# Shaping a nanobody against a Mesorhizobium XRE family regulator

How does a binder grip a surface that offers little to hold? The target is an XRE family transcriptional regulator from an unclassified Mesorhizobium, possibly just one domain of it. The site mixes helices and loops, and small residues lie among charged and polar ones. Any polar group covered there gives up water and needs a new partner.

Target sequence: MSDQSNQPRTASAVTRSFFSHLAAAGVSQETLAKRSGCHVNTFYSWKTGKASASVPNMEAALAVLGLELVIRPINSKPEDIAA

Starting nanobody: QVQLQESGGGLVQAGGSLRLSCTTSGLTSRISVLSWFRQAPGEEREFVGAINVRDGRTDYADSVKGRFTISRDNAKNTFYLQMNSLKTEDTAVYYCAAAYSDSDDPDIPGLYWGQGTQVTVSS

Predicted complex (target, then binder):
Amino acid sequence: MSDQSNQPRTASAVTRSFFSHLAAAGVSQETLAKRSGCHVNTFYSWKTGKASASVPNMEAALAVLGLELVIRPINSKPEDIAA
Amino acid sequence: QVQLQESGGGLVQAGGSLRLSCTTSGLTSRISVLSWFRQAPGEEREFVGAINVRDGRTDYADSVKGRFTISRDNAKNTFYLQMNSLKTEDTAVYYCAAAYSDSDDPDIPGLYWGQGTQVTVSS
């Protein structure tokens, strides 16, 4: 079985997107922990799937990256689907 | 609940200094990090700096490192953002935020925001 150790193993699309944005920003998990108040072990547990991200913790982490969670209607049109 | 109120914003000339305050009240014993963010018109809110409430360690965005300093008073209910060598690109609404990250208490949200204070740096 092929295994890429740096890939998120969670099924959560939000959590996988979080790790994609973190990588693109070039911010280390240690730096994010300092800035968000999360422990670095918390981010490791999200990535491995050992724990689910709580909404409050995800909100604090995303804020450091300039991001927020929003609730919106499901987009049913193929042309309107973004990334 | 935590209540956060920023103050000290205003108009200042480039090269000048300004000190913002963030007064905290309510369930302040559970705060792990006190942070400052800023948002210029038409831009996304960006991280400025943070102080770990327990050990006093700070971290700053590269754009302000060496110019901005976060501190707290002896009463530990007020946090400051000292802004030196201000530039026109520092113009923004500044927010303080309190994080309760890694709490499993369902009555404690992960993040509280203040209402913001305007800083305008003129050339």
């Amino acid at each position: 079985m092929s295994d890429q150790s740096n890939q998120p193993r969670t099924a959560s699309a939000v959590t996988r997107s979080f790790f994609s944005h973190l990588a693109a920003a070039g911010v280390s998990q240690e730096t994010l922990a300092k800035r968000s108040g999360c422990h670095v072990n918390t981010f490791y547990s999200w990535k491995t799937g050992k724990a689910s991200a709580s909404v409050p913790n995800m909100e604090a982490a995303l804020a450091v990256l300039g991001l927020e969670l929003v609730i919106r209607p499901i987009n049913s049109k193929p042309e309107d689907i973004a990334a | 609940q935590v209540q956060l109120q920023e103050s000290g914003g205003g108009l200042v000339q480039a090269g000048g200094s300004l000190r913002l305050s963030c007064t905290t009240s309510g369930l302040t014993s559970r705060i792990s990090v006190l942070s400052w963010f800023r948002q210029a018109p038409g831009e996304e809110r960006e991280f400025v700096g943070a102080i770990n409430v327990r050990d006093g360690r700070t971290d700053y965005a590269d754009s302000v490192k060496g110019r901005f300093t976060i501190s707290r008073d002896n009463a530990k209910n007020t946090f400051y953002l000292q802004m030196n060598s201000l530039k026109t690109e520092d113009t923004a609404v500044y927010y303080c935020a309190a994080a309760y990250s890694d709490s499993d208490d369902p009555d404690i949200p992960g993040l509280y925001w203040g209402q913001g204070t305007q800083v305008t740096v003129s050339s």

All structures and binding effects here come from computer prediction, not from experiments.

Residues are numbered sequentially along each chain, not by an antibody scheme. Swaps are always in the binder, mostly in its binding loops, CDR1, CDR2 and CDR3. Each mutant is made from and compared with the parent sequence, the best design so far. The first parent is the starting nanobody, which has no reliable predicted placement on the target.

## 1. D107N and P109V

If a mutant with D107N and P109V in CDR3 were built, would it bind better than the parent sequence? Most likely yes, and by a wide predicted margin.

A definite complex appears. The binder's N107 and V109 both hydrogen-bond through their backbones to the target's N57, in V109's case including a backbone-to-backbone bond. V109 also rests against the target's G37 and C38. Replacing proline frees a backbone NH, and replacing aspartate removes a charge. Either could help, and this mutant cannot separate them. Both swaps are carried forward.

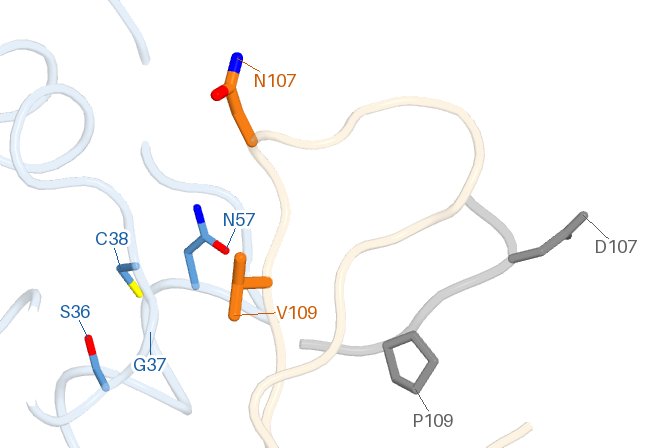
D107N and P109V near the target's G37, C38 and N57, with the old binder overlaid on the new pose, old side chains gray, new ones orange and target residues blue. Throughout, dashed lines are the polar contacts of just the one model drawn; some don't hold up in repeat predictions, and the text doesn't count them.

## 2. G110N

Does G110N in CDR3 sacrifice binding strength? Yes, the predicted loss is large.

The binder's G110 only grazes the target's P56, and with asparagine there the nanobody has no dependable placement. A polar amide may be a poor neighbor for proline's hydrocarbon ring. The parent sequence stands.

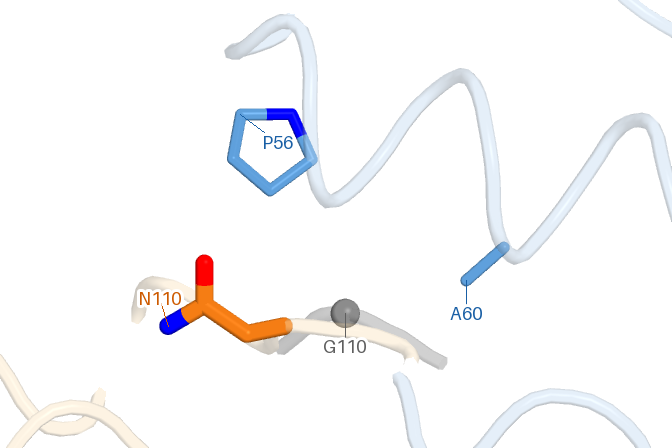
G110N beside the target's P56 and A60.

## 3. S32T and D59L

Is the mutant with S32T in CDR1 and D59L in CDR2 a weaker or stronger partner? Much weaker, the prediction suggests.

The binder's S32 just brushes the target's G37, while its D59 lies against the target's R35 and forms a salt bridge with it. Leucine cannot pair with that positive charge. This may be why the complex becomes uncertain, though threonine could share the blame. Neither swap is kept.

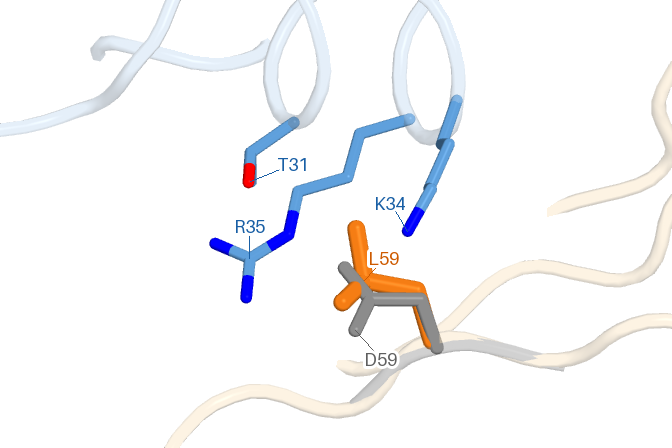
D59L, overlaid on the parent's pose, near the target's T31, K34 and R35.

## 4. G110V

Should we worry that G110V might wreck binding? No, it is predicted to enhance it.

Valine turns glycine's glancing touch into real packing against the target's P56, although the binder's V109 loses its backbone-to-backbone bond with the target's N57. Since asparagine fails at this position and valine helps, the likely lesson is that the proline ring suits a nonpolar neighbor. G110V joins the parent sequence.

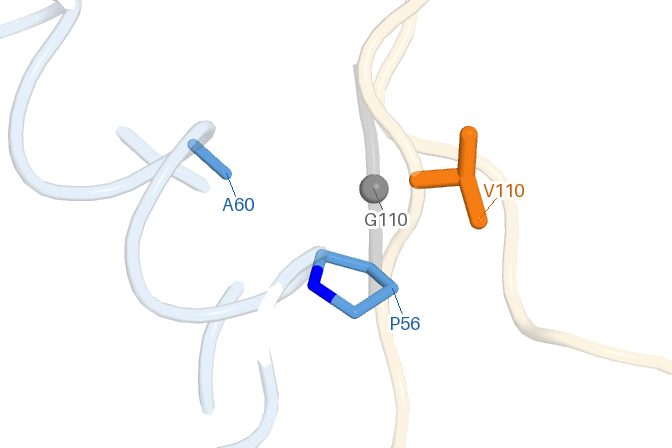
G110V beside the target's P56 and A60.

## 5. S32H, V33W, D59E and A99L

Is the interaction likely to be reinforced by S32H and V33W in CDR1, D59E in CDR2 and A99L in CDR3? No, it is predicted to be badly undermined.

No convincing complex remains. In the parent sequence, V33 sits against the target's G37, S32 and A99 skim the same area, and D59 pairs with the target's R35. Glutamate keeps the charge but lengthens its reach, and the other swaps add bulk near G37. Crowding is plausible, but no one swap can be singled out, and all are dropped.

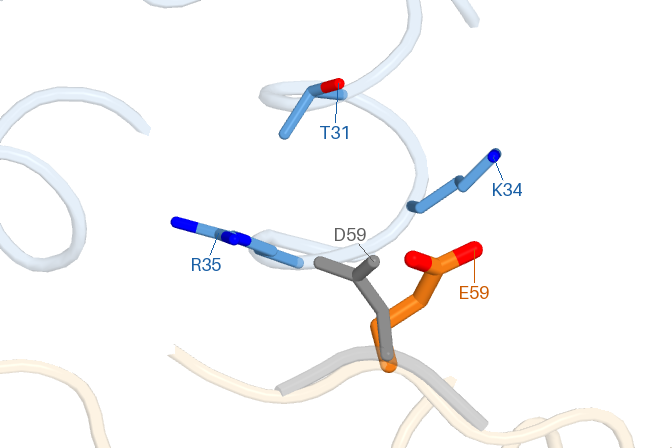
D59E, overlaid on the parent's pose, near the target's T31, K34 and R35.

## 6. V109I

Would a V109I mutant outdo the parent sequence? Probably not; the two are predicted to be about even.

Isoleucine covers the target's G37 and C38 as valine does and keeps the backbone hydrogen bond to its N57. Both side chains are nonpolar and branch next to the backbone, and the extra carbon seems to add nothing. V109 stays.

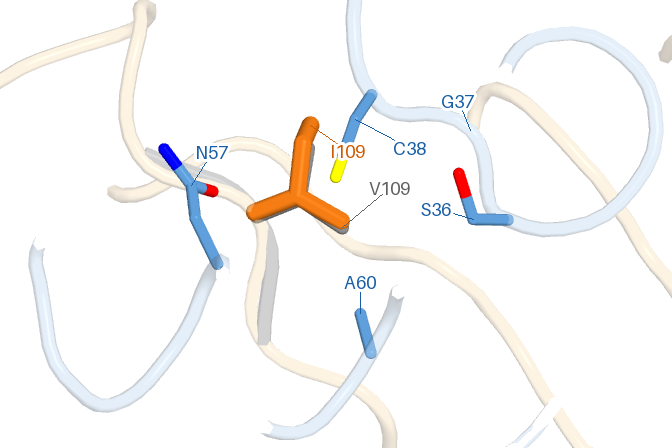
V109I near the target's G37, C38, N57 and A60.

## 7. A99F and I108Q

Do A99F and I108Q in CDR3 cost binding strength? Yes, a great deal in the prediction.

Where alanine hardly reaches the target, F99 presses on its S36, A60 and V64, and the binder's V33 gains contact with that S36 too. But I108 had packed against the target's S54 and P56, whereas Q108 only skims its S54 and N57. The binder's V110 also comes off P56. The new contacts may not make up for uncovering the proline, though the two swaps cannot be judged apart. The parent sequence is unchanged.

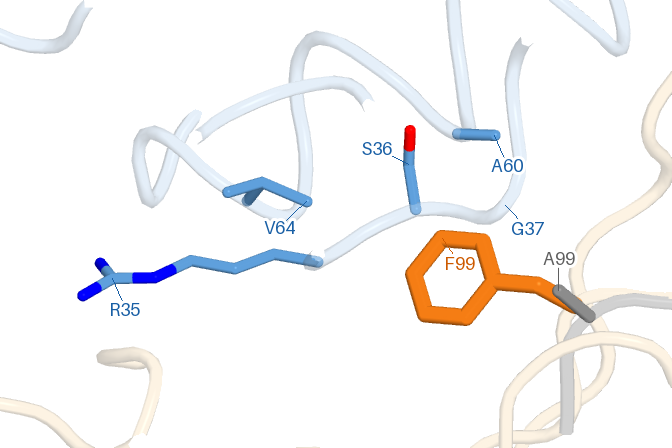
A99F near the target's S36, G37, A60 and V64.

## 8. N107D and I108G

Do N107D and I108G make a weaker or stronger partner? A far weaker one, according to the model.

The mutant has no trustworthy position on the target. Glycine removes the side chain that lay against the target's S54 and P56, and it probably loosens CDR3. Aspartate restores the starting charge at a residue whose backbone bonds to the target's N57. Either could be responsible, and both are discarded.

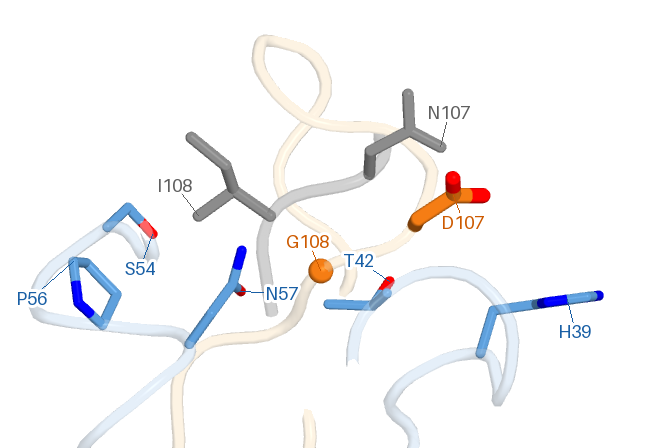
N107D and I108G near the target's H39, S54, P56 and N57.

## 9. I108V

Is there reason to fear that I108V will spoil binding? No, it seems to leave predicted binding about where it was.

The shorter valine gives up packing on the target's S54 but still meets its P56. That suggests the proline is the more important of the two contacts. With no gain, the parent sequence keeps I108.

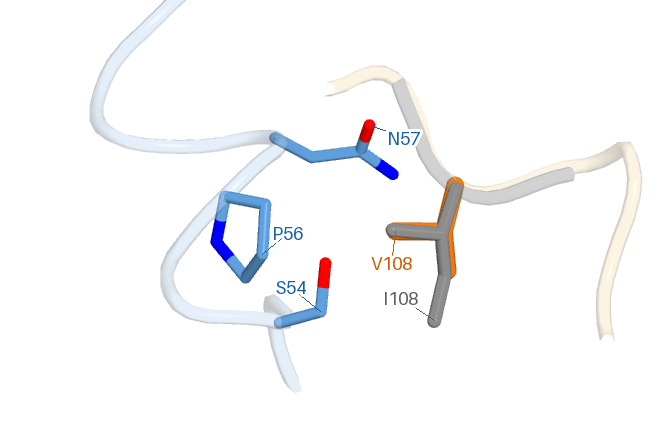
I108V beside the target's S54, P56 and N57.

## 10. S32A, A99D, I108S and V109N

Are S32A, A99D, I108S and V109N likely to reinforce the interaction? No, they are expected to weaken it severely.

The placement becomes unreliable. Polar side chains replace the binder's I108 and V109, which cover the target's P56, G37 and C38. A charge also arrives at binder position 99, near the target's S36 and G37, while S32A trims a marginal contact. Lost nonpolar packing is a reasonable suspect among several. None of these swaps is retained.

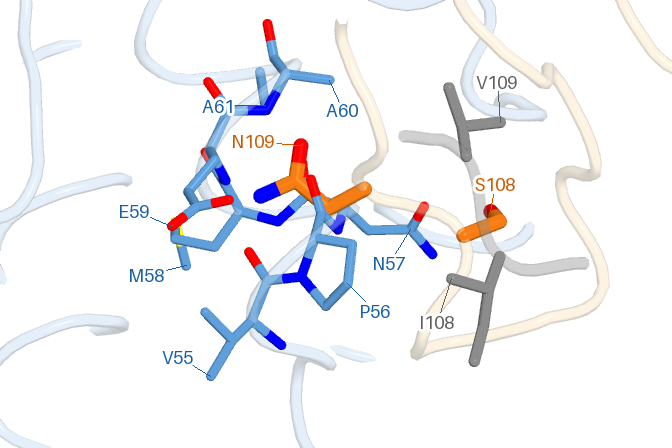
I108S and V109N, overlaid on the parent's pose, near the target's P56, N57 and A60.

## 11. I108P and V109L

Supposing I108P and V109L were made together, would the mutant beat the parent sequence? Probably not; it is predicted to fall far short.

Both positions stay nonpolar, yet the model finds no firm arrangement. Proline restricts the backbone between the binder's N107 and V109, both of which bond to the target's N57. Leucine branches farther out than valine and may fit differently on the target's G37 and C38. Shape therefore seems to matter along with hydrophobicity. The parent sequence stays.

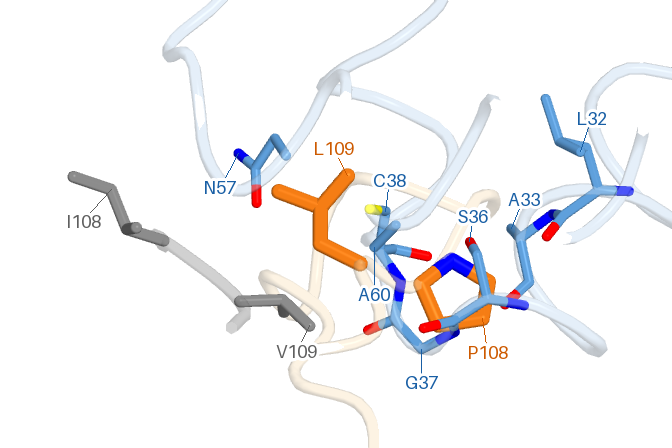
I108P and V109L, overlaid on the parent's pose, near the target's G37, C38, N57 and A60.

## 12. S32R, V33N, R57S and I108V

Is binding strength given up with S32R and V33N in CDR1, R57S in CDR2 and I108V in CDR3? No, predicted strength improves.

The binder's R32 goes well beyond serine's light touch, hydrogen-bonding to the backbone of the target's G37 and both packing against and bonding to its H39. N33 keeps valine's contact with that G37 and adds hydrogen bonds to the backbone of the target's K34 and R35. These residues lie at a helix end, where exposed carbonyls often welcome donors such as asparagine and arginine.

Elsewhere, the backbone of the binder's P106 gains a bond to the target's H39. V108 stays on the target's P56, while V110 loses its packing there. Binder position 57 has no steady contact before or after. Since I108V alone changed little, the CDR1 pair is the likeliest source of the gain, though it is not tested separately. All four swaps enter the parent sequence.

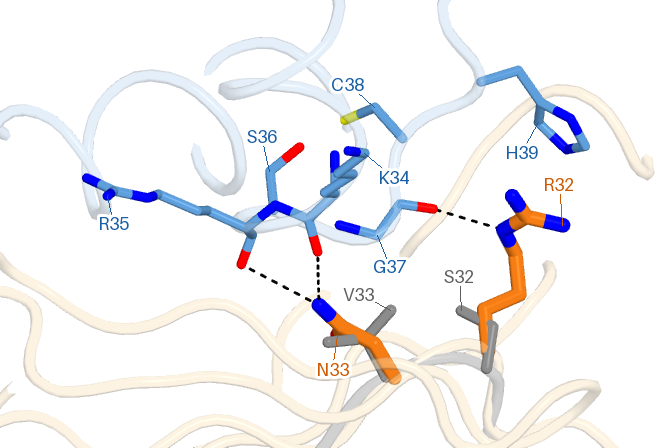
S32R and V33N along the target's K34, R35, G37 and H39.

## 13. R32Y, N33Q, V108Q and V109W

Is the mutant carrying R32Y, N33Q, V108Q and V109W a weaker or stronger partner? Far weaker, the calculation indicates.

The complex is no longer well defined. Tyrosine lacks arginine's flexible set of donors, and glutamine moves the amide that bonded to the target's backbone. In CDR3, a polar residue replaces the valine on the target's P56, and a large ring replaces the one on its G37 and C38. Any of these could disturb the fit, and none is kept.

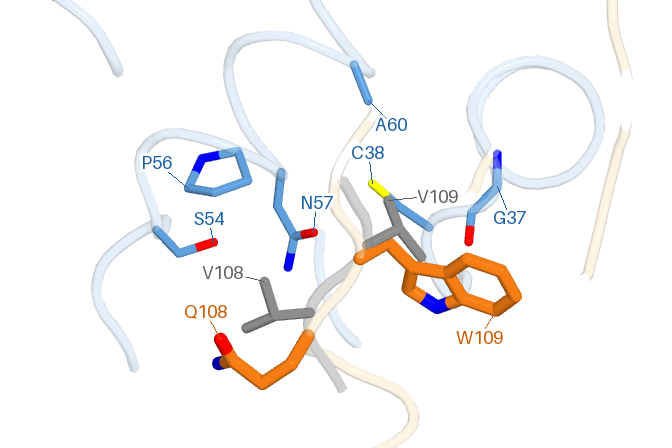
V108Q and V109W near the target's G37, C38, P56 and N57.

## 14. S35T, D59L, A99L and V108R

Should we be concerned that S35T in CDR1, with D59L, A99L and V108R, might ruin binding? Yes, it is predicted to worsen sharply.

Again there is no credible placement. D59L removes the salt bridge to the target's R35, and V108R brings a charge to where valine met its P56. The binder's S35 and A99, which only skim the target, both grow. D59L has now appeared in two failing mutants, but never alone, so the case against it is circumstantial. The parent sequence holds.

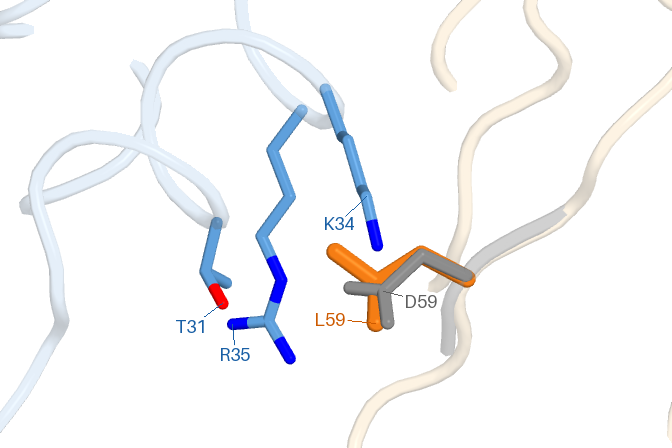
D59L, overlaid on the parent's pose, near the target's T31, K34 and R35.

## 15. A99I

Is A99I on its own likely to strengthen the interaction? No, the predicted setback is large.

The binder's A99 makes only faint contact with the target's S36 and G37, yet isoleucine leaves the complex unresolved. The contacts do not explain this. Size alone seems insufficient, since the earlier mutant with phenylalanine here still docked, albeit with much weaker predicted binding. Branching next to the backbone may be awkward at this spot. A99 stays.

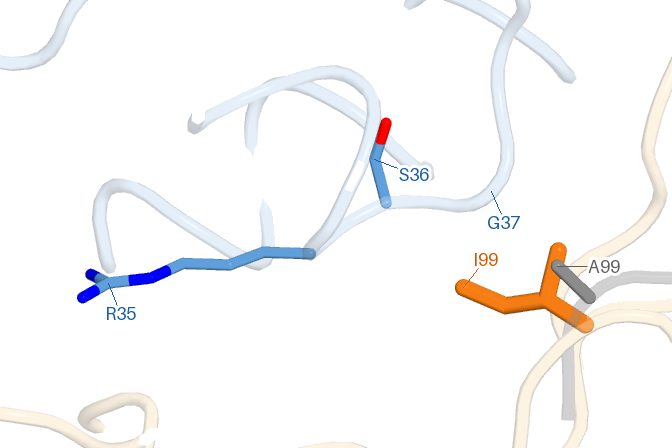
A99I near the target's R35, S36 and G37.

## 16. R32G and L111D

If R32G were combined with L111D in CDR3, would the mutant bind better than the parent sequence? Probably not; it is expected to trail far behind.

Glycine removes the side chain that engages the target's G37 and H39. Aspartate puts a charge where the binder's L111 lies on the target's A60, whose methyl group cannot replace lost water. The nanobody no longer settles convincingly, possibly for both reasons. Both swaps are set aside.

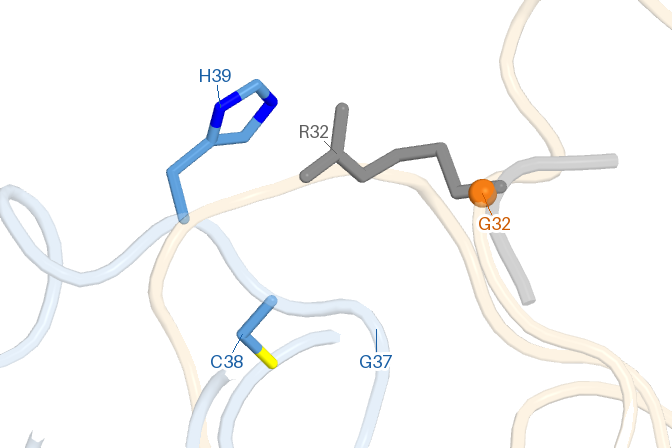
R32G, overlaid on the parent's pose, near the target's G37, C38 and H39.

## 17. N33A

Does N33A sacrifice binding strength? Yes, predicted strength drops, though not drastically.

Alanine cannot make asparagine's hydrogen bonds to the backbone of the target's K34 and R35, and it scarcely reaches its G37. This single swap shows that N33 contributes, probably through both bonding and packing. N33 is kept.

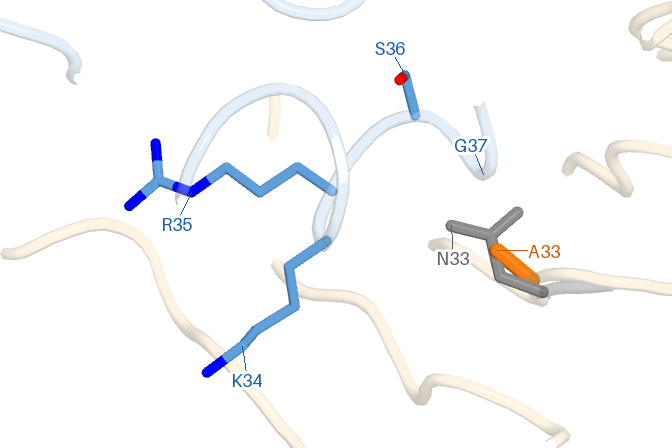
N33A beside the target's K34, R35, S36 and G37.

## 18. V109S

Does V109S make a weaker or stronger partner? A much weaker one, by prediction.

Serine keeps the backbone bond to the target's N57 and adds a hydrogen bond to the backbone of its G37, but the packing on G37 and C38 disappears. Given that isoleucine is tolerated here, nonpolar coverage appears to be worth more than the added bond. V109 remains.

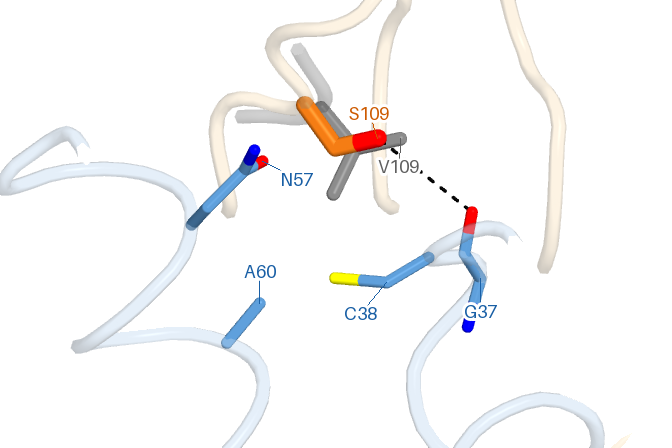
V109S near the target's G37, C38, N57 and A60.

## 19. S35Y and A50E

Might S35Y in CDR1 and A50E in CDR2 wreck binding? Yes, it is predicted to suffer heavily.

The binder's S35 lightly touches the target's R35, and its A50 grazes both K34 and R35 of the target. Glutamate could in principle pair with those positive charges, but no reliable complex forms. The larger side chains may lack room, or may disturb the nanobody's own packing. Neither is adopted.

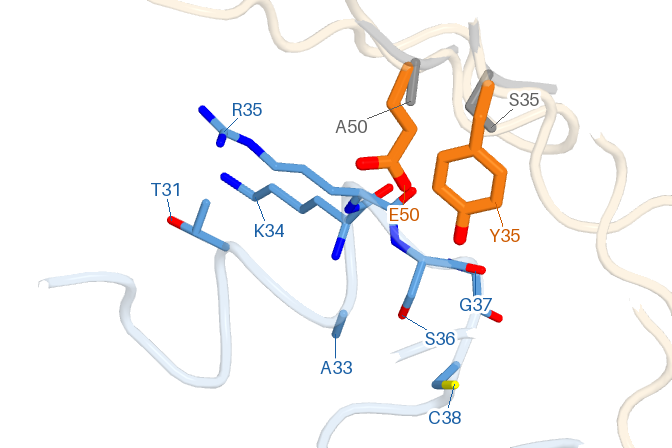
S35Y and A50E, overlaid on the parent's pose, near the target's K34, R35 and S36.

## The resulting design

The best design overall is mutant 12, which carries S32R, V33N, R57S, D107N, I108V, P109V and G110V. It is predicted to bind far better than the starting nanobody, with a confidently modelled interface.

Final sequence: QVQLQESGGGLVQAGGSLRLSCTTSGLTSRIRNLSWFRQAPGEEREFVGAINVRDGSTDYADSVKGRFTISRDNAKNTFYLQMNSLKTEDTAVYYCAAAYSDSDDPNVVVLYWGQGTQVTVSS

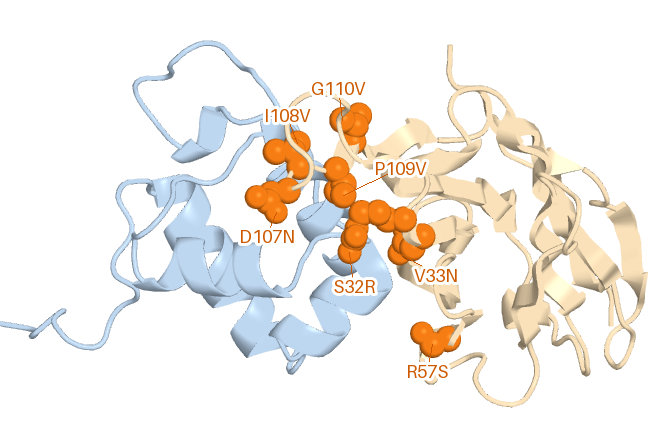
The whole final complex, with the target pale blue, the binder pale orange and side chains that differ from the start as orange spheres.

## What does this target want from a binder?

In CDR3, the predictions favor compact nonpolar side chains: valine or isoleucine at 108 against the target's P56, and at 109 against its G37 and C38. Valine is preferred to glycine or asparagine at 110, although its packing does not persist in the final complex. L111 covers the target's A60. The loop's backbone matters too, bonding from N107 and V109 to the target's N57 and from P106 to its H39.

In CDR1, they favor hydrogen-bond donors, with R32 reaching the target's G37 and H39, and N33 meeting the backbone of its K34 and R35. The target's R35 also takes a salt bridge from the binder's D59 and a bond from the backbone of the binder's Y60. The framework residues F37, F47 and W113, never varied here, together pack against the target's R35, A63 and V64.

The predictions disfavor serine at binder position 109, asparagine at 110, alanine at 33 and isoleucine at 99, each tested alone. Combined swaps also caution against polar residues or proline at 108, a charge at 111, replacing D59, and enlarging S35 or A50. At this site, a light contact does not necessarily mean there is room for a bigger side chain.